Editing a nanobody against a Dorea longicatena GHKL domain-containing protein

The target was a GHKL domain-containing protein from Dorea longicatena.

Target sequence: MQIQVDEKLDFKCSYMKDVIRILGIFIDNAIEETRNMENGYIIIVAMNTEQGCLFSVTNNYKTKPELALMQQRGYTTKGENRGMGLYWAEELIKKNEIIHNMDITDTEVVQEIEIIKK

Starting nanobody, numbered sequentially along the chain: EVQLVESGGGLVQAGGSLRLFCAASGFTFIFTVMAWLRQAPGKRREWVALISIYGVTKYADSVKDRFTISRDNAKNTVSLQMNSLKPEDTAIYFCARRLPLRGFLWGQGTQVTVSS

Modelled complex:
């Protein structure tokens, strides 16, 4: 796991607890995808932007993620569902009007959120 | 593979309105932040408006309350409704997709000219 943070990361918002939960969900999903890979990696970036702050979680994968599965709402009747974490991230993102961007390349999944200061 | 094709630009009188359109292909549109950028002569390209995958919008202060960005995920299109246009809105307008780590990929652009 590699972590890159701007030297003077400067941001504050009233919903910082929700931001931390969203990032935790992205990181947990990246760990689940990479834990059984010999060449698995996770890259976490936090940086200033002109409008605020951006947080990015990138991981590689063995099997390209399917969009339908990533959008499924999970439930926990007597078992676990892989979609439960992404469901909660989506709810927190919508609640706080956070800018969320995702990209799936041939080698990586990127999940980004951006916090606009003004 | 990625294509961003702008249309709807032209010459308009100050106070007028114009609607720009962008057709997007070659990427997963529904999970991508889309934006409009603009570049006036002699100035740096600046972002104007953006719209996230959940429909959250943000605007530059200079266009707030005059411009409206919208998206149609079924057609992979983005629009920019521009009202109360001013001469300082004169620029080439670019449809753009957000790239990881604060970058943009933009199209060829469409010219908007606002006469006084």
């Amino acid at each position: 796991m590699q972590i890159q943070v701007d030297e003077k990361l400067d941001f504050k918002c009233s919903y910082m607890k929700d931001v931390i939960r969203i990032l935790g969900i992205f990181i947990d999903n990246a760990i689940e995808e990479t834990r059984n890979m010999e060449n698995g990696y996770i890259i976490i970036v936090a940086m200033n932007t002109e409008q605020g702050c951006l947080f990015s979680v990138t991981n590689n994968y063995k099997t390209k993620p399917e969009l339908a599965l990533m959008q499924q709402r999970g439930y926990t009747t007597k078992g676990e569902n892989r979609g439960m974490g992404l469901y909660w991230a989506e709810e927190l993102i919508k609640k706080n009007e956070i800018i969320h961007n995702m990209d799936i390349t041939d080698t990586e999944v990127v999940q980004e959120i951006e916090i606009i200061k003004k | 593979e990625v294509q961003l094709v702008e249309s709807g630009g032209g010459l308009v009188q100050a106070g007028g309105s114009l609607r720009l359109f962008c057709a997007a292909s070659g990427f997963t549109f529904i999970f991508t932040v889309m934006a409009w950028l603009r570049q006036a002569p002699g100035k740096r390209r600046e972002w104007v408006a953006l719209i996230s995958i959940y429909g959250v919008t943000k605007y530059a202060d200079s266009v707030k309350d005059r411009f409206t960005i919208s998206r149609d995920n079924a057609k992979n299109t983005v629009s920019l409704q521009m009202n109360s246009l001013k001469p300082e809105d004169t620029a080439i307008y670019f449809c753009a997709r957000r790239l990881p780590l604060r970058g943009f990929l933009w199209g060829q652009g469409t010219q908007v000219t606002v006469s006084s």

Every verdict on binding came from evaluating a predicted interface, so structures and outcomes alike were computed rather than measured.

1. Val33Glu + Leu50His was strongly disfavored by the calculation relative to the starting design, the first incumbent. The binder's Val33 in CDR1 and Leu50 in CDR2 had both rested against target Ile99. The candidate could not be placed reliably, possibly because polar side chains suited that hydrophobic spot poorly.

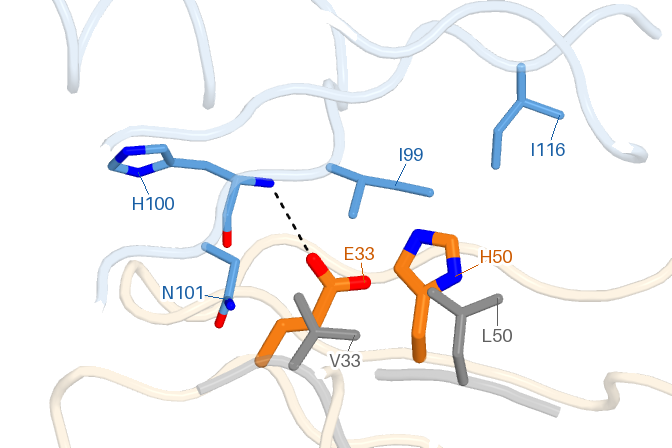
Val33Glu + Leu50His, with old side chains in gray, new ones in orange, and target Ile99, His100, Asn101 and Ile116 in blue. The close-ups each come from a single predicted structure, whose polar contacts are dashed; the text goes by what most predictions agree on, which may be fewer bonds.

2. Phe31Tyr + Val56Ile was predicted to bind better and became the incumbent. In CDR1, Tyr31 preserved the contact with target Leu67 and the backbone pairing with Met102, traded Gln71 for Ile104, and added a hydrogen bond to the Leu67 backbone, while binder Thr28 lost touch with Leu67. In CDR2, Ile56 met target Glu97 and Ile99 as valine had. The new hydroxyl was a plausible contributor, but neither edit was tested alone.

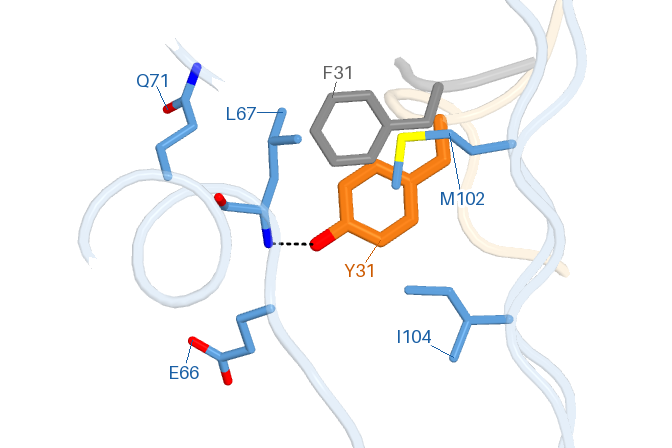
Phe31Tyr beside target Leu67, Gln71, Met102 and Ile104.

3. Thr32Trp + Arg98Glu was expected to be a much weaker binder. Thr32 in CDR1 had only grazed target Asn101 and Met102, whereas Arg98 in CDR3 had formed a salt bridge with target Glu114. No dependable complex emerged; charge repulsion, crowding by the indole, or both could have been responsible.

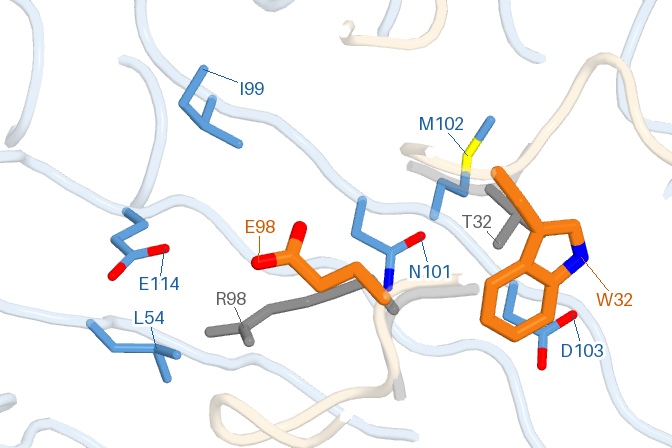
Thr32Trp + Arg98Glu near target Asn101, Met102 and Glu114.

4. Pro100Gly gave a poorer predicted binder. The CDR3 proline had sat against target Asp103 and Val110, while glycine merely brushed Leu54, Asn101 and Glu112. Binder Leu101 picked up target Leu54 and Ser56, but Tyr31 lost target Ile104. The proline ring probably supplied both packing and loop rigidity.

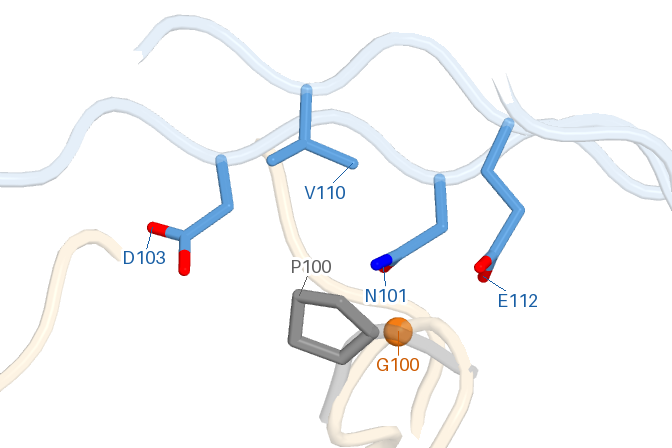
Pro100Gly with target Asn101, Asp103, Val110 and Glu112.

5. Leu101Phe was predicted to destabilize the complex. This CDR3 position kept its backbone hydrogen bond to target Glu112 but no longer reached Val45, and binder Ile53 lost contact with target His100. The rigid phenyl ring apparently fitted this strand surface less well than leucine.

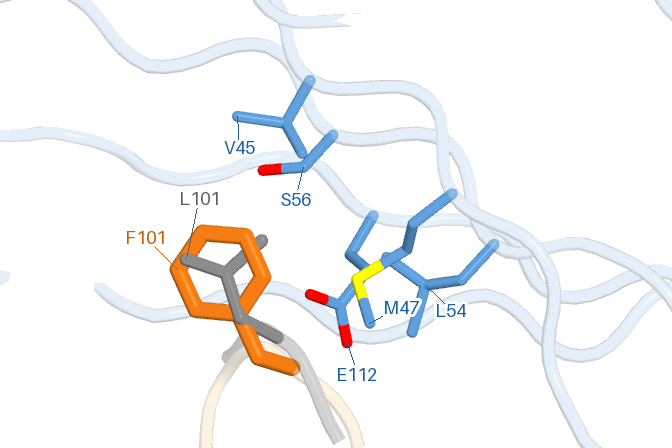
Leu101Phe among target Val45, Met47, Leu54, Ser56 and Glu112.

6. Tyr54Thr + Pro100Val was predicted to bind far worse. In CDR2, Tyr54 had lain along the target's helical Glu90, Ile93 and Lys94 and hydrogen-bonded to His100; threonine retained only Glu90 and Lys94. Binder Val100 kept target Val110 but lost Asp103. A new salt bridge from binder Lys58 to target Glu97 evidently did not compensate, and the cost could not be divided between the edits.

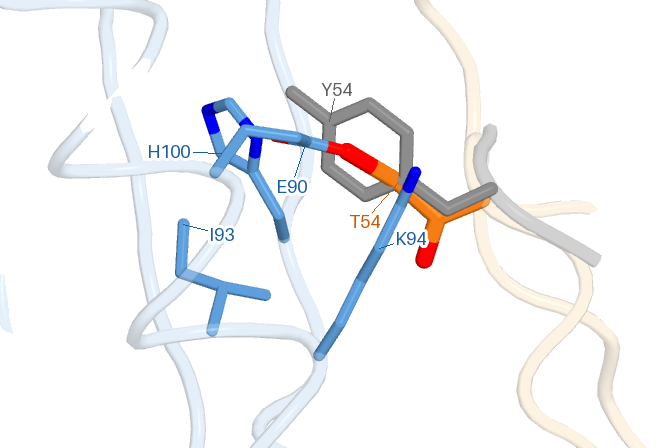
Tyr54Thr facing target Glu90, Ile93, Lys94 and His100.

7. Thr32Asn + Tyr54Asn left predicted binding about the same, and the incumbent stayed. Binder Asn32 formed hydrogen bonds to target Asn101 and the Met102 backbone, which threonine had hardly reached. Binder Asn54 gave up target Ile93 and His100 but hydrogen-bonded to Glu90. Gains at one site may have offset losses at the other.

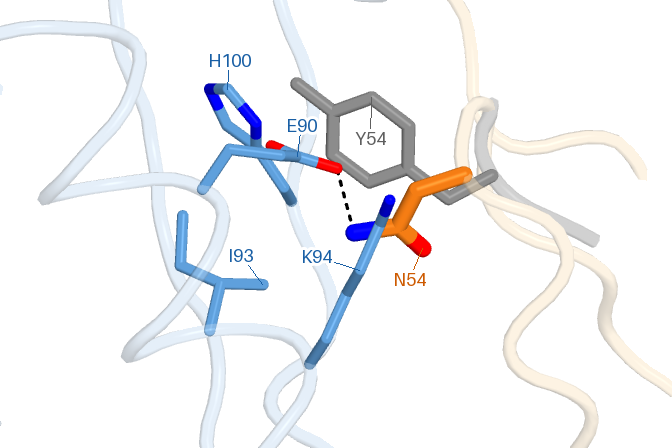
Tyr54Asn alongside target Glu90, Ile93, Lys94 and His100.

8. Val33Trp was heavily disfavored by the calculation. Valine had nestled against target Ile99 and Asn101, with its backbone hydrogen-bonded to the latter. With tryptophan the binding mode became uncertain, suggesting too little room for an indole where the chains came so close.

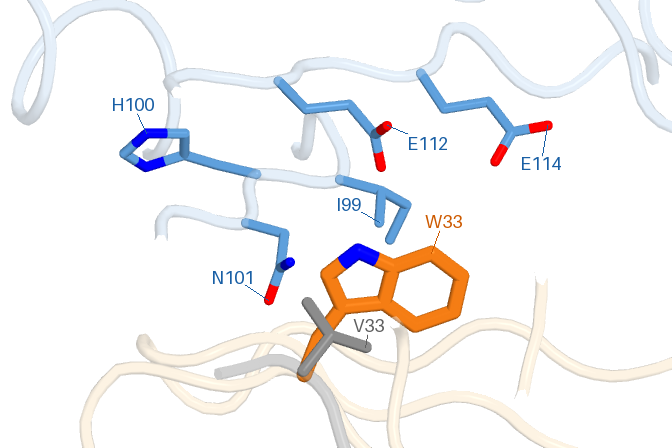
Val33Trp near target Ile99, His100 and Asn101.

9. Leu50Asp made a far poorer predicted binder. Leucine had covered target Ile99, and the candidate had no trustworthy placement. Burying a carboxylate against a hydrocarbon side chain is costly, which could explain this result and was consistent with the earlier candidate carrying a polar histidine here.

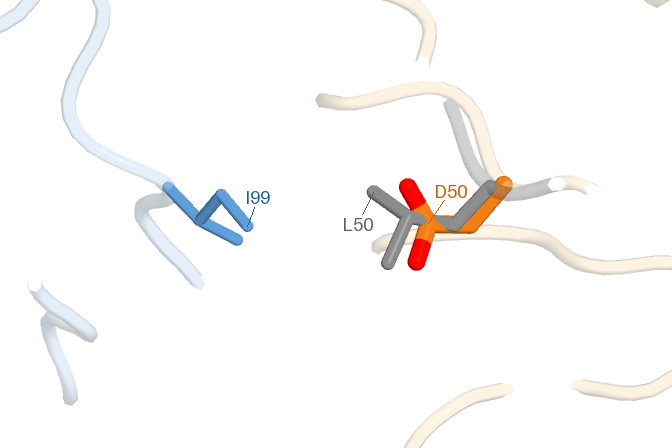
Leu50Asp next to target Ile99.

10. Arg98Ser was expected to be a weaker binder. Serine hydrogen-bonded to target Asn101, and the neighboring CDR3 residues gained contacts with target Asn101, Glu112 and Ser56. The salt bridge to Glu114 was gone, however, and seemed to have been worth more than these additions.

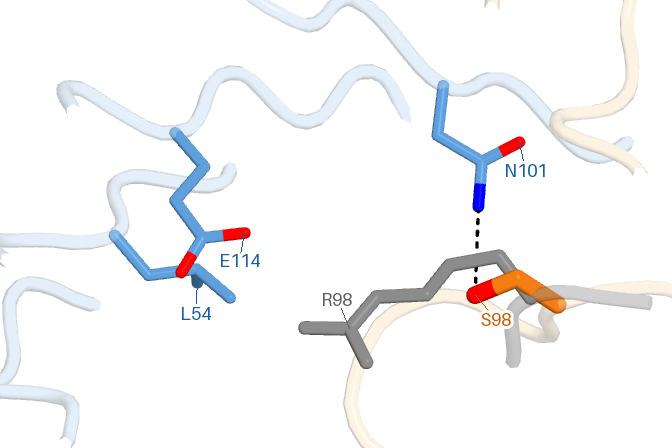
Arg98Ser with target Leu54, Asn101 and Glu114.

11. Tyr54Glu was favored by the calculation and was carried forward. Glutamate preserved the contacts with target Glu90, Lys94 and His100, including the His100 hydrogen bond that threonine and asparagine had lacked. Yet it lost Ile93 and brought a negative charge close to Glu90. Attraction to Lys94 might have helped, but the contacts did not really explain the gain.

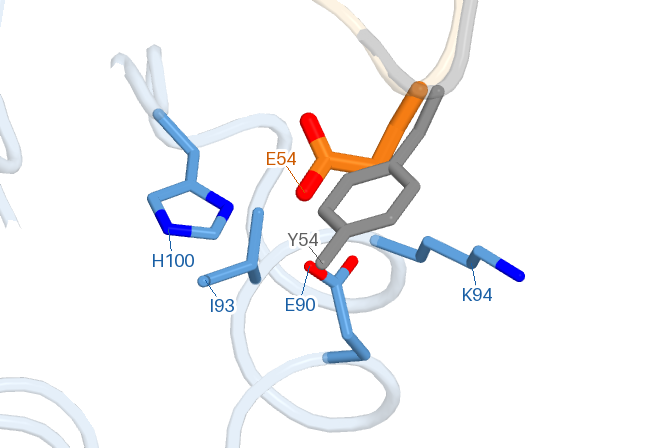
Tyr54Glu against target Glu90, Ile93, Lys94 and His100.

12. Leu101His made no appreciable difference to predicted binding and was not kept. Histidine maintained the contact with target Val45, unlike phenylalanine, along with the backbone hydrogen bond to Glu112. Its added hydrogen bond to target Ser56 perhaps just repaid the cost of desolvating a polar ring.

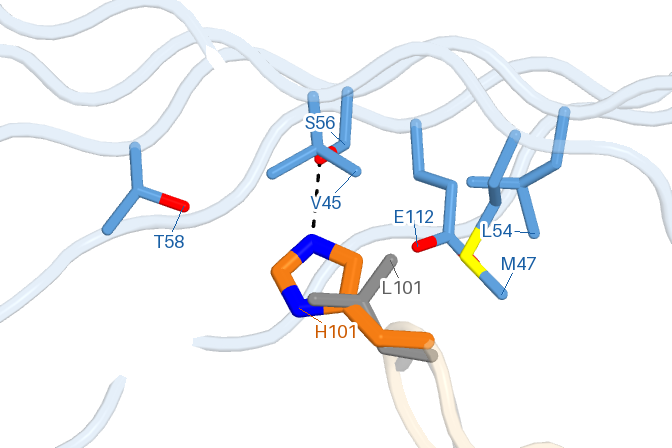
Leu101His beside target Val45, Ser56, Thr58 and Glu112.

13. Arg98Asn was predicted to destabilize the complex severely. Position 98 made a backbone hydrogen bond to target Asn101, and its CDR3 neighbors gained the contacts seen with serine, but the Glu114 salt bridge again disappeared. Binder Tyr31, Val33 and Ile53 also lost target Ile104, Ile99 and Met102, respectively. That wider loosening may explain the size of the penalty.

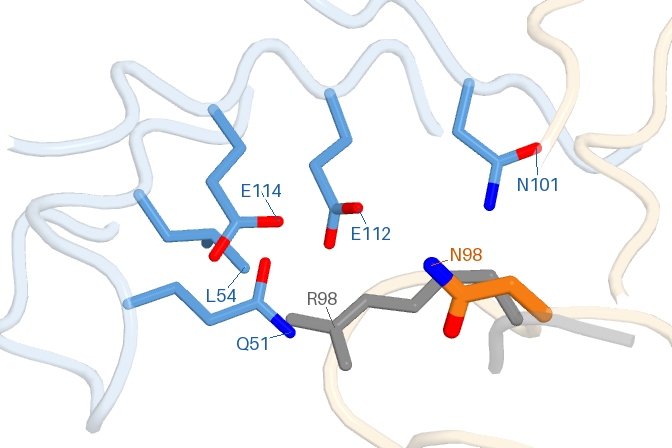
Arg98Asn among target Gln51, Asn101, Glu112 and Glu114.

14. With Ser52Val, the nanobody was predicted to bind much worse. The small CDR2 serine had been tucked against target Ile99, and valine yielded no reliable arrangement of the chains. Although the neighbor was hydrophobic, there may have been no space for a branched side chain, or serine may have supported the loop's shape.

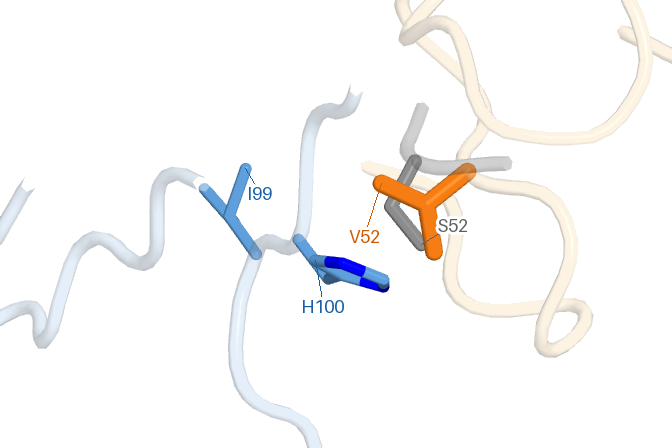
Ser52Val next to target Ile99 and His100.

15. Val33Thr + Leu101Arg was expected to be a stronger binder and replaced the incumbent. Thr33, close to valine in shape, kept the old contacts and added a hydrogen bond to the backbone of target His100. Binder Arg101 retained target Val45 and Glu112 while reaching out to hydrogen-bond with Thr58. Each edit added a polar interaction without sacrificing packing, so either or both could have helped.

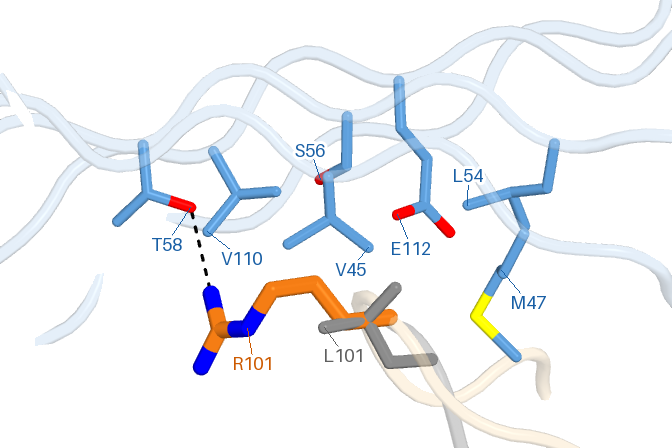
Leu101Arg with target Val45, Ser56, Thr58 and Glu112.

16. Arg102Gly was predicted to stabilize the complex and was kept. This CDR3 arginine had only skimmed target Met47, and glycine was similarly peripheral to Leu54 and Glu112. Binder Arg98, however, gained a hydrogen bond to target Gln51. Removing a large, little-used side chain may have let the loop settle more favorably.

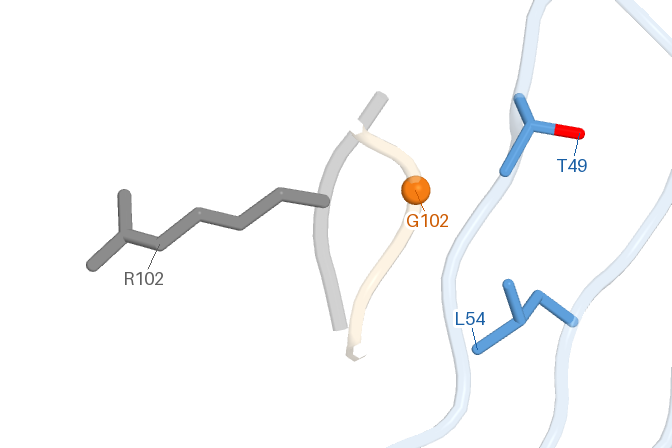
Arg102Gly near target Thr49 and Leu54.

The best design overall carried Phe31Tyr + Val33Thr + Tyr54Glu + Val56Ile + Leu101Arg + Arg102Gly. It was a far better predicted binder than the starting nanobody, with a confidently modelled interface.

Final sequence: EVQLVESGGGLVQAGGSLRLFCAASGFTFIYTTMAWLRQAPGKRREWVALISIEGITKYADSVKDRFTISRDNAKNTVSLQMNSLKPEDTAIYFCARRLPRGGFLWGQGTQVTVSS

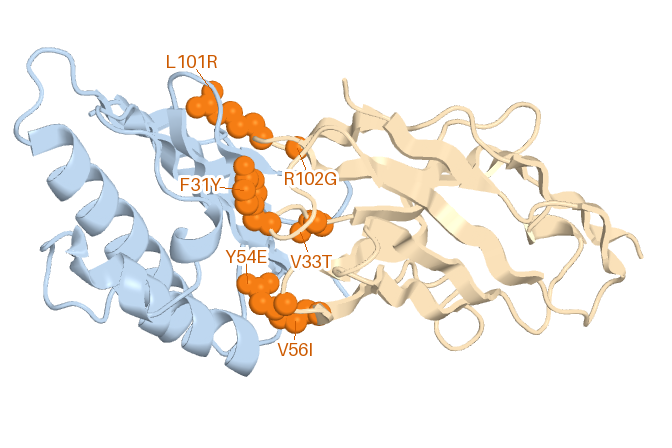
The whole final complex, with the target in pale blue, the binder in pale orange and side chains that differ from the start as orange spheres.

The predictions favored a binder fitted closely along the target strand from Ile99 to Ile104. In CDR1, that meant an aromatic residue at 31, paired through its backbone with target Met102, and a compact valine or threonine at 33. CDR2 did best with hydrophobic residues at 50 and 56, a small serine at 52, and a glutamate at 54 that reached target His100. In CDR3, the calculation preferred Arg98 for its salt bridge to target Glu114, proline at 100, a side chain at 101 that stayed against target Val45, and glycine at 102. Added hydrogen bonds accompanied predicted gains when the existing packing largely survived. The changes to avoid were extra bulk or acidic groups at the positions crowded around target Ile99 (33, 50 and 52), phenylalanine at 101, and replacement of the binder's Arg98 or Pro100.